The starting design was a 112-residue nanobody, modelled against helices and adjoining loops of a dinitrogenase iron-molybdenum cofactor biosynthesis domain-containing protein from a Chloroflexota bacterium.

Target sequence: MNSRLRKMRIVFGSNDGENIVPDHMGTAEHFYIFDLFEDGSSLLVEKRGNTSPEEEEGVHGDVKKLAVAINIFEDCDVVLGRRGSPNFVRMRDNTGFQPVVTRVASFDGAMSGLARSFDEIFALVERRKRGERPSDIPIVGRGG

Starting nanobody: EVQLVESGGGLVQAGGSLRLSCVASGIDIDGEFMAWYRQPPGNERDWVATIGKHLARYADSVKGRFTVSRDNAKNTLYLQMNSLEPEDTATYYCWDFKYDIWGQGTLVTVSS

Residues are numbered sequentially along each chain, not by an antibody scheme. The binder's CDR3 placed Phe97 among target Leu66, Ala67, Ile70, Arg90, Met91 and Thr95, while Phe33 of CDR1 met Ile70, Thr95 and the target's own Phe97. CDR2 formed hydrogen bonds to target Asn71 and Glu74, and framework residues Tyr37 and Trp47 extended the interface.

All structures and changes in binding were computational predictions, and none was checked by experiment. Each mutant was compared with the parent sequence, the best design so far, and its replacements were carried forward only if it did better.

## Mutant 1

Leu55 to Tyr with Phe97 to Leu underperformed by a wide margin in silico. Binder Leu55 had rested on target Glu74 and Asp75, and binder Phe97 on the largely nonpolar patch around Ile70. The mutant could not be placed reliably, so the effects of added bulk at one site and a lost ring at the other remained unresolved.

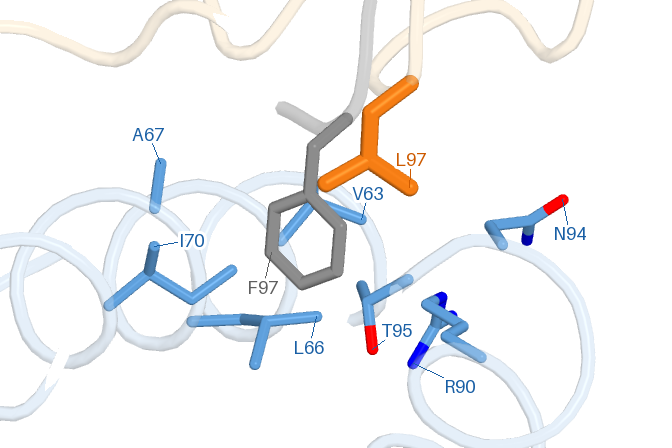
Phe97 to Leu near target Leu66, Ile70 and Arg90, with the old side chain gray, the new one orange and target residues blue. Throughout, dashed lines are the polar contacts of just the one model drawn; the text goes by what most predictions agree on, which may be fewer bonds.

## Mutant 2

Trp95 to Leu and Lys98 to Arg were together expected to hurt binding greatly. In the parent, Trp95 lay against target Arg90 and Asn94, and Lys98 against Lys64 and Ala67. Arginine kept the charge and leucine offered less surface, but no dependable pose emerged to show which replacement mattered.

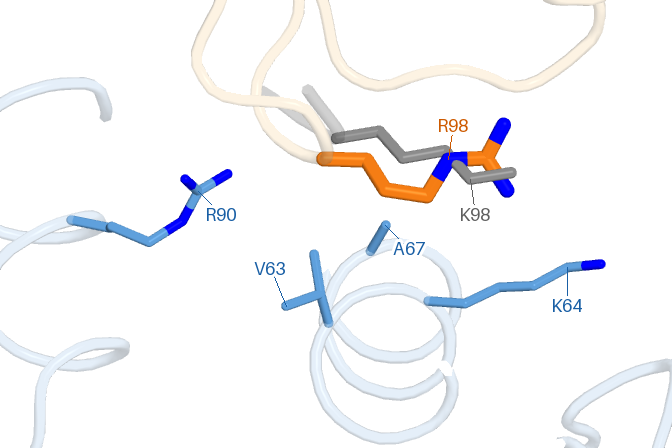
Lys98 to Arg beside target Val63, Lys64, Ala67 and Arg90.

## Mutant 3

The combination of Phe33 to Trp, Lys98 to Leu and Asp100 to Glu underperformed in silico. A larger ring may have crowded target Ile70 and Thr95, and a longer acid may have fitted less well where Asp100 had met target Arg90. The new contacts were too uncertain to test either idea.

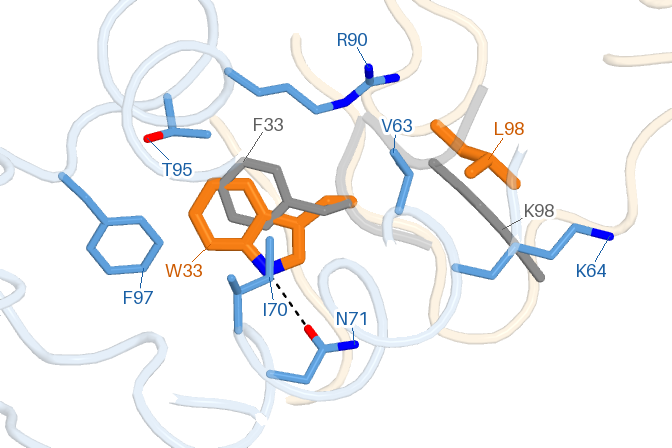
Phe33 to Trp and Lys98 to Leu, with target Lys64, Ile70, Arg90 and Thr95.

## Mutant 4

Pairing Thr50 to Tyr with Asp100 to Gln was expected to hurt severely. Binder Thr50 had made no lasting contact, so tyrosine added bulk where none was evidently needed, while glutamine removed a negative charge near target Arg90. Either could have contributed, as the mutant had no settled position.

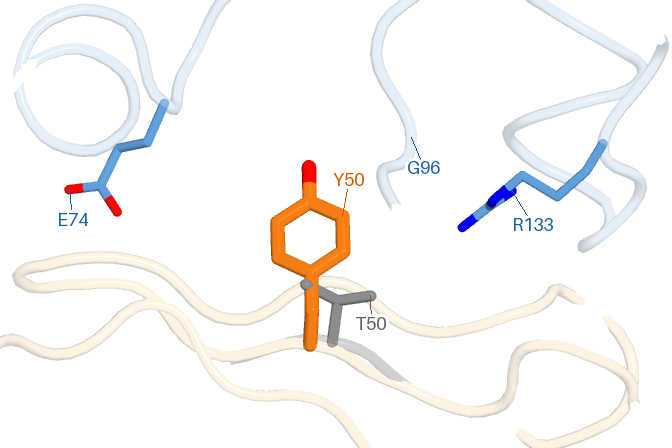
Thr50 to Tyr, with target Glu74, Gly96 and Arg133.

## Mutant 5

With Phe33 to Leu, Lys53 to Arg and Phe97 to Trp, the nanobody underperformed heavily in silico. Both phenylalanines had touched target Ile70 and Thr95, and Lys53 had engaged target Asn71. Shrinking one side chain while enlarging its partner may have spoiled their shared fit, although no trustworthy complex was obtained.

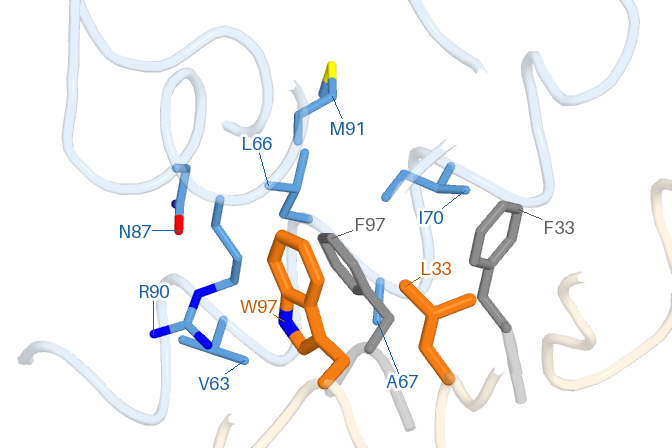
Phe97 to Trp and Phe33 to Leu, with target Leu66, Ile70, Arg90 and Met91.

## Mutant 6

Lys53 to Pro plus Leu55 to Val was expected to hurt substantially. The binder backbone at these positions had hydrogen-bonded to target Asn71 and Glu74, respectively. Proline lacks an amide hydrogen and valine branches close to the main chain, so a distorted CDR2 was plausible, but the pose was too doubtful to confirm it.

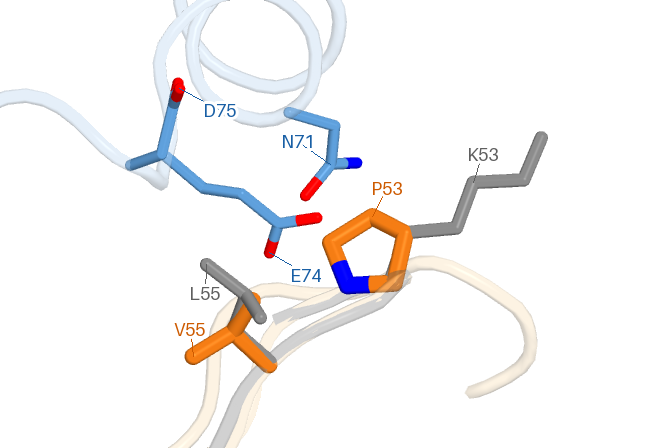
Lys53 to Pro and Leu55 to Val, overlaid on the parent's pose beside target Asn71, Glu74 and Asp75.

## Mutant 7

A mutant carrying Gly52 to Val, Leu55 to Tyr and Phe97 to Tyr greatly underperformed in silico. Binder Gly52 had only grazed target Asn71 and Glu74, whereas the other two residues were already in close contact. Every replacement added bulk, suggesting crowding, though the new arrangement could not be established.

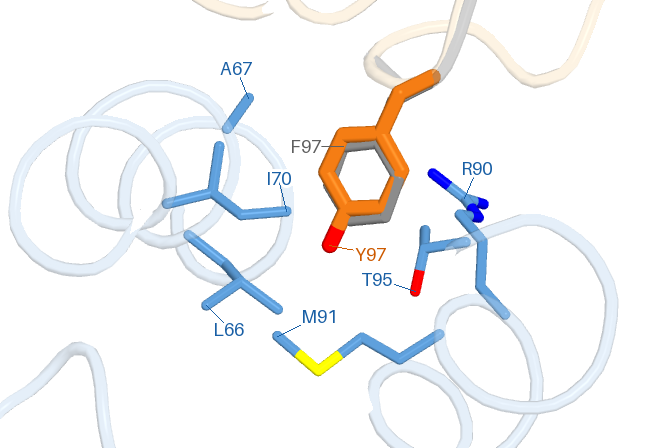
Phe97 to Tyr, superimposed on the parent's pose among target Leu66, Ile70, Arg90 and Met91.

## Mutant 8

Gly31 to Glu, Phe33 to Thr and Gly52 to Ser were jointly expected to hurt a great deal. The backbone of binder Gly31 had bonded to target Asn71, and the Phe33 ring had covered target Ile70. The mutant gave up that ring and two flexible glycines, and without a credible pose the cause stayed open.

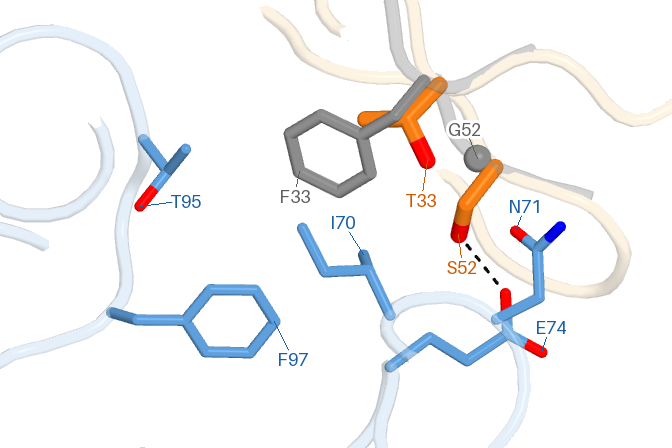
Phe33 to Thr and Gly52 to Ser, with target Ile70, Asn71, Glu74 and Thr95.

## Mutant 9

Gly31 to Ser with Ala59 to Tyr underperformed sharply in silico. Serine could in principle preserve the backbone bond to target Asn71, whereas tyrosine put a large ring where alanine had made no stable contact. That made tyrosine the likelier liability, an inference with no reliable complex to support it.

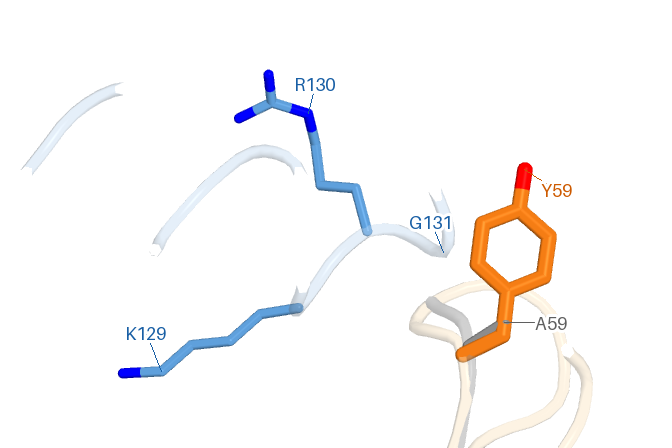
Ala59 to Tyr near target Lys129, Arg130 and Gly131.

## Mutant 10

Phe33 to Tyr, His54 to Tyr and Phe97 to Leu left predicted binding about unchanged, and the parent sequence was retained. Both tyrosines kept their predecessors' contacts. Leu97 still reached target Ala67, Ile70 and Arg90, but not Leu66, Met91 or Thr95. Backbone hydrogen bonds also disappeared, from binder positions 97 and 98 to target Arg90 and from Lys53 to target Asn71. The contacts did not explain why these losses were tolerated.

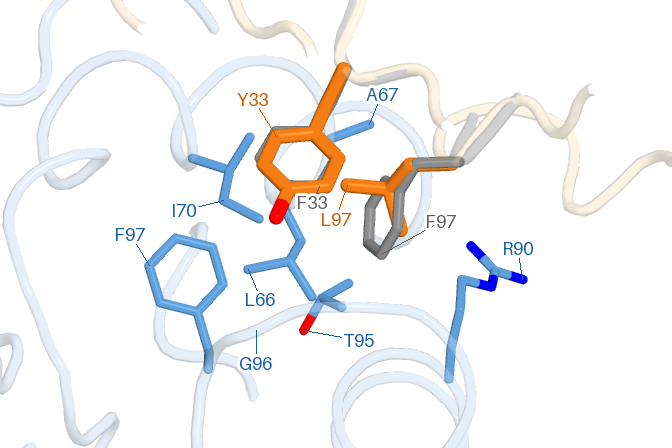
Phe97 to Leu and Phe33 to Tyr, with target Ala67, Ile70, Arg90 and Thr95.

## Mutant 11

Introducing Gly31 to Arg, Phe97 to Glu and Asp100 to Tyr was expected to hurt markedly. Glutamate brought a charge to the position that had faced target Leu66 and Ile70, where burial would probably be costly, and the original acid beside target Arg90 was gone. The mutant's own contacts remained undetermined.

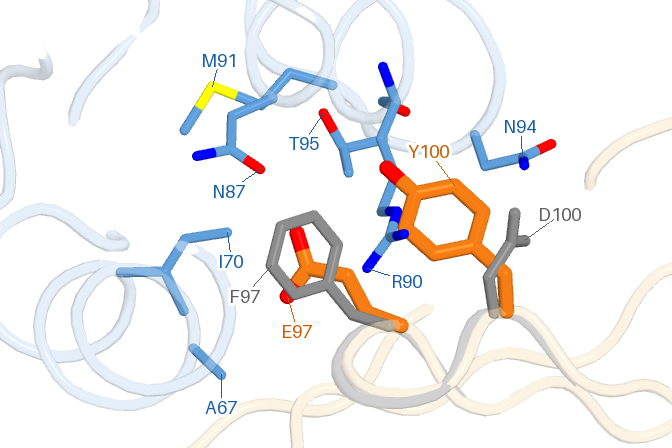
Phe97 to Glu and Asp100 to Tyr, overlaid on the parent's pose with target Ile70, Arg90 and Asn94.

## Mutant 12

Leu55 to Ile, Arg57 to Lys and Trp95 to Phe together underperformed by a large margin in silico. Binder Leu55 and Arg57 had both bonded to target Glu74, and Trp95 had leaned on target Arg90 and Asn94. Each replacement preserved chemical class, yet no convincing pose resulted, and the old contacts did not reveal why.

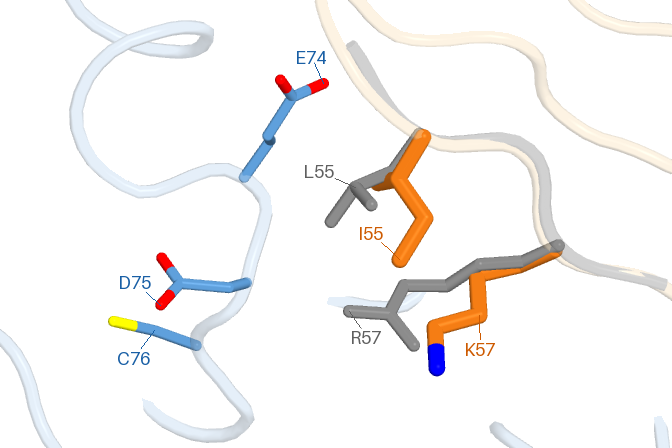
Arg57 to Lys and Leu55 to Ile, placed in the parent's pose beside target Glu74, Asp75 and Cys76.

## Mutant 13

Gly31 to Ser with Arg57 to Lys outperformed the starting design in silico and became the parent sequence. Ser31 kept the backbone bond to target Asn71, and Lys57, like arginine, bonded to the backbone of target Glu74. Elsewhere, binder Asp100 gained a hydrogen bond to target Asn94. Serine may have steadied CDR1, but neither replacement was isolated. Their acceptance here suggested that the accompanying replacements had been the trouble in mutants 9 and 12.

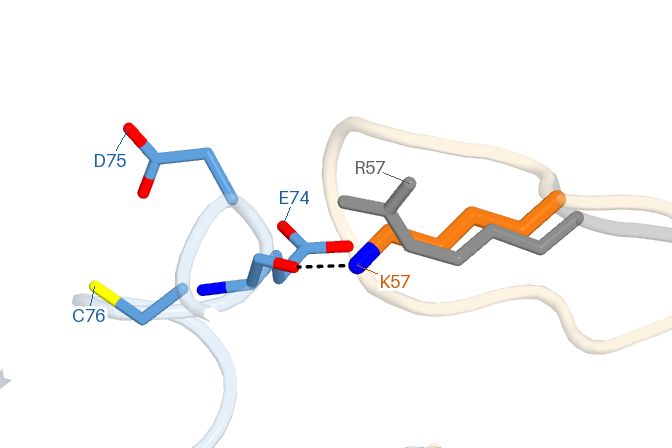
Arg57 to Lys beside target Glu74, Asp75 and Cys76.

## Mutant 14

On the new parent, Phe33 to Tyr, Phe97 to Val and Tyr99 to Lys were expected to hurt greatly. Binder Tyr33 had been tolerated in mutant 10, so suspicion fell on the others. Valine may have been too short for the patch around target Ile70, and lysine put a positive charge where Tyr99 had brushed target Arg90. No clear binding mode emerged.

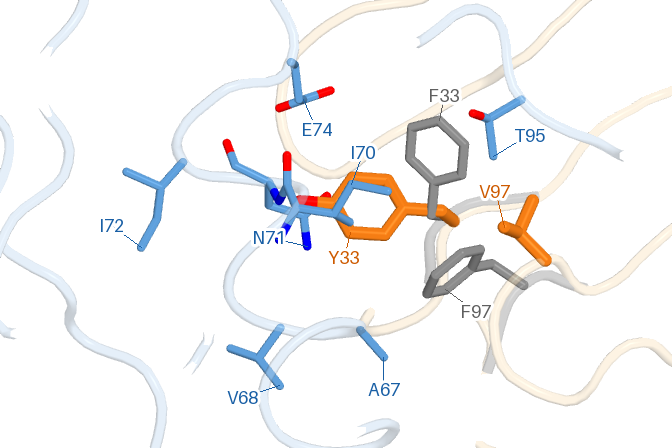
Phe97 to Val and Phe33 to Tyr, superimposed on the parent's pose with target Ala67, Ile70, Asn71 and Thr95.

## Mutant 15

Phe33 to His and Trp95 to His were expected to help, and both were carried forward. His33 retained target Ile70 but left target Thr95 and Phe97. His95 touched only Asn94, where the parent's tryptophan had also reached Thr95. Binder Tyr37 lost a hydrogen bond to target Arg133, and binder Phe97 and Trp102 lost contact with Met91 and Asn94, respectively.

Against these losses, binder Asp60 gained a main-chain hydrogen bond with the backbone of target Lys129. The smaller, more polar rings may have let the framework settle differently, though their separate contributions were unknown.

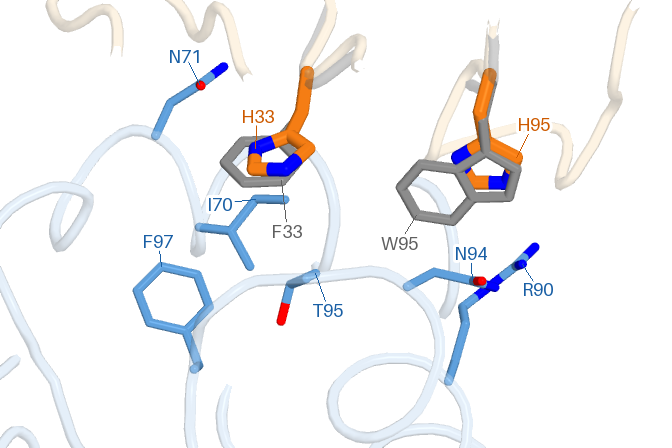
Phe33 to His and Trp95 to His, with target Ile70, Arg90, Asn94 and Thr95.

## Mutant 16

Adding Ser31 to Glu, Glu32 to Gln and Tyr99 to Ser gave a mutant that outperformed its parent in silico and succeeded it. Glu31 preserved the backbone bond to target Asn71, position 32 still made no steady contact, and Ser99 gave up a marginal touch on target Arg90. Binder His33 picked up target Thr95. These small shifts did not clearly explain the gain.

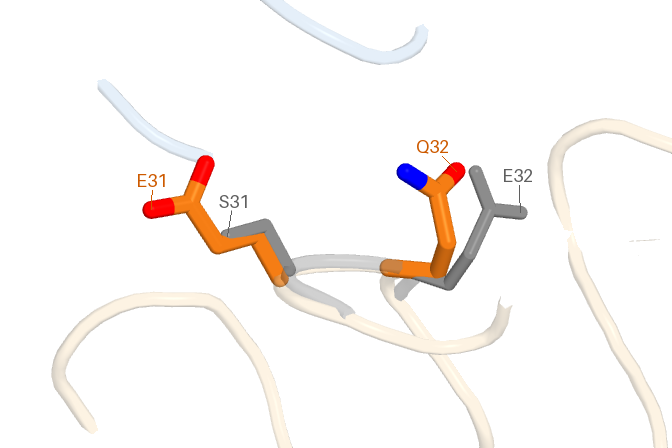
Ser31 to Glu and Glu32 to Gln, with no target residue near enough to be drawn.

## Mutant 17

Ala59 to Lys with Asp100 to Pro underperformed severely in silico and was not kept. Binder Ala59 had skimmed target Lys129, Arg130 and Gly131, where lysine may have met crowding or repulsion. Proline removed the side chain that had bonded to target Asn94 and could have bent CDR3. The pose was too uncertain to distinguish these effects.

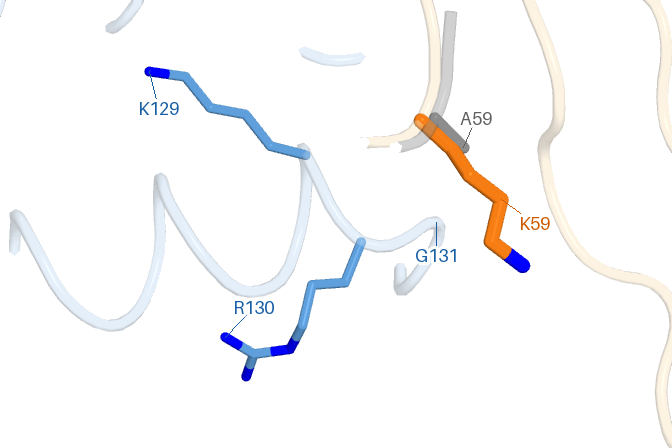
Ala59 to Lys near target Lys129, Arg130 and Gly131.

## The resulting design

Mutant 16 was the best design overall. It far outperformed the starting nanobody in silico, with a confidently predicted interface, and carried Gly31 to Glu, Glu32 to Gln, Phe33 to His, Arg57 to Lys, Trp95 to His and Tyr99 to Ser.

Final sequence: EVQLVESGGGLVQAGGSLRLSCVASGIDIDEQHMAWYRQPPGNERDWVATIGKHLAKYADSVKGRFTVSRDNAKNTLYLQMNSLEPEDTATYYCHDFKSDIWGQGTLVTVSS

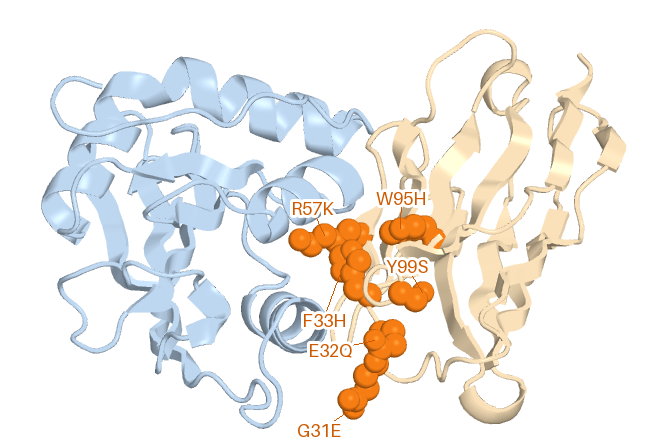
The final complex, with the target pale blue, the binder pale orange and side chains that differ from the start as orange spheres.

## What the predictions favored

Because replacements always came in groups, preferences at single positions remained inferences. The predictions favored a hydrophobic residue at binder position 97 against target Leu66, Ala67 and Ile70. Phenylalanine persisted there, and leucine was tolerated in one combination. Histidines at binder positions 33 and 95 were favored as a pair, facing target Ile70, Thr95 and Asn94.

Much of the polar recognition used the main chain. Binder position 31 bonded to target Asn71 as glycine, serine or glutamate, while the backbone of positions 53 to 55 and a basic side chain at 57 held target Glu74. Binder Tyr37 and Asp100 supplied hydrogen bonds to target Asn94, and framework Trp47 and Asp60 engaged the target from Lys129 to Arg133.

The predictions disfavored combinations that enlarged binder positions 50, 52 or 59, replaced Leu55, Lys98 or Asp100, put proline in a contacting loop, or placed Trp, Tyr, Val or Glu at 97. They favored a binder that kept its hydrophobic center and CDR2 backbone bonds, with compact polar rings alongside.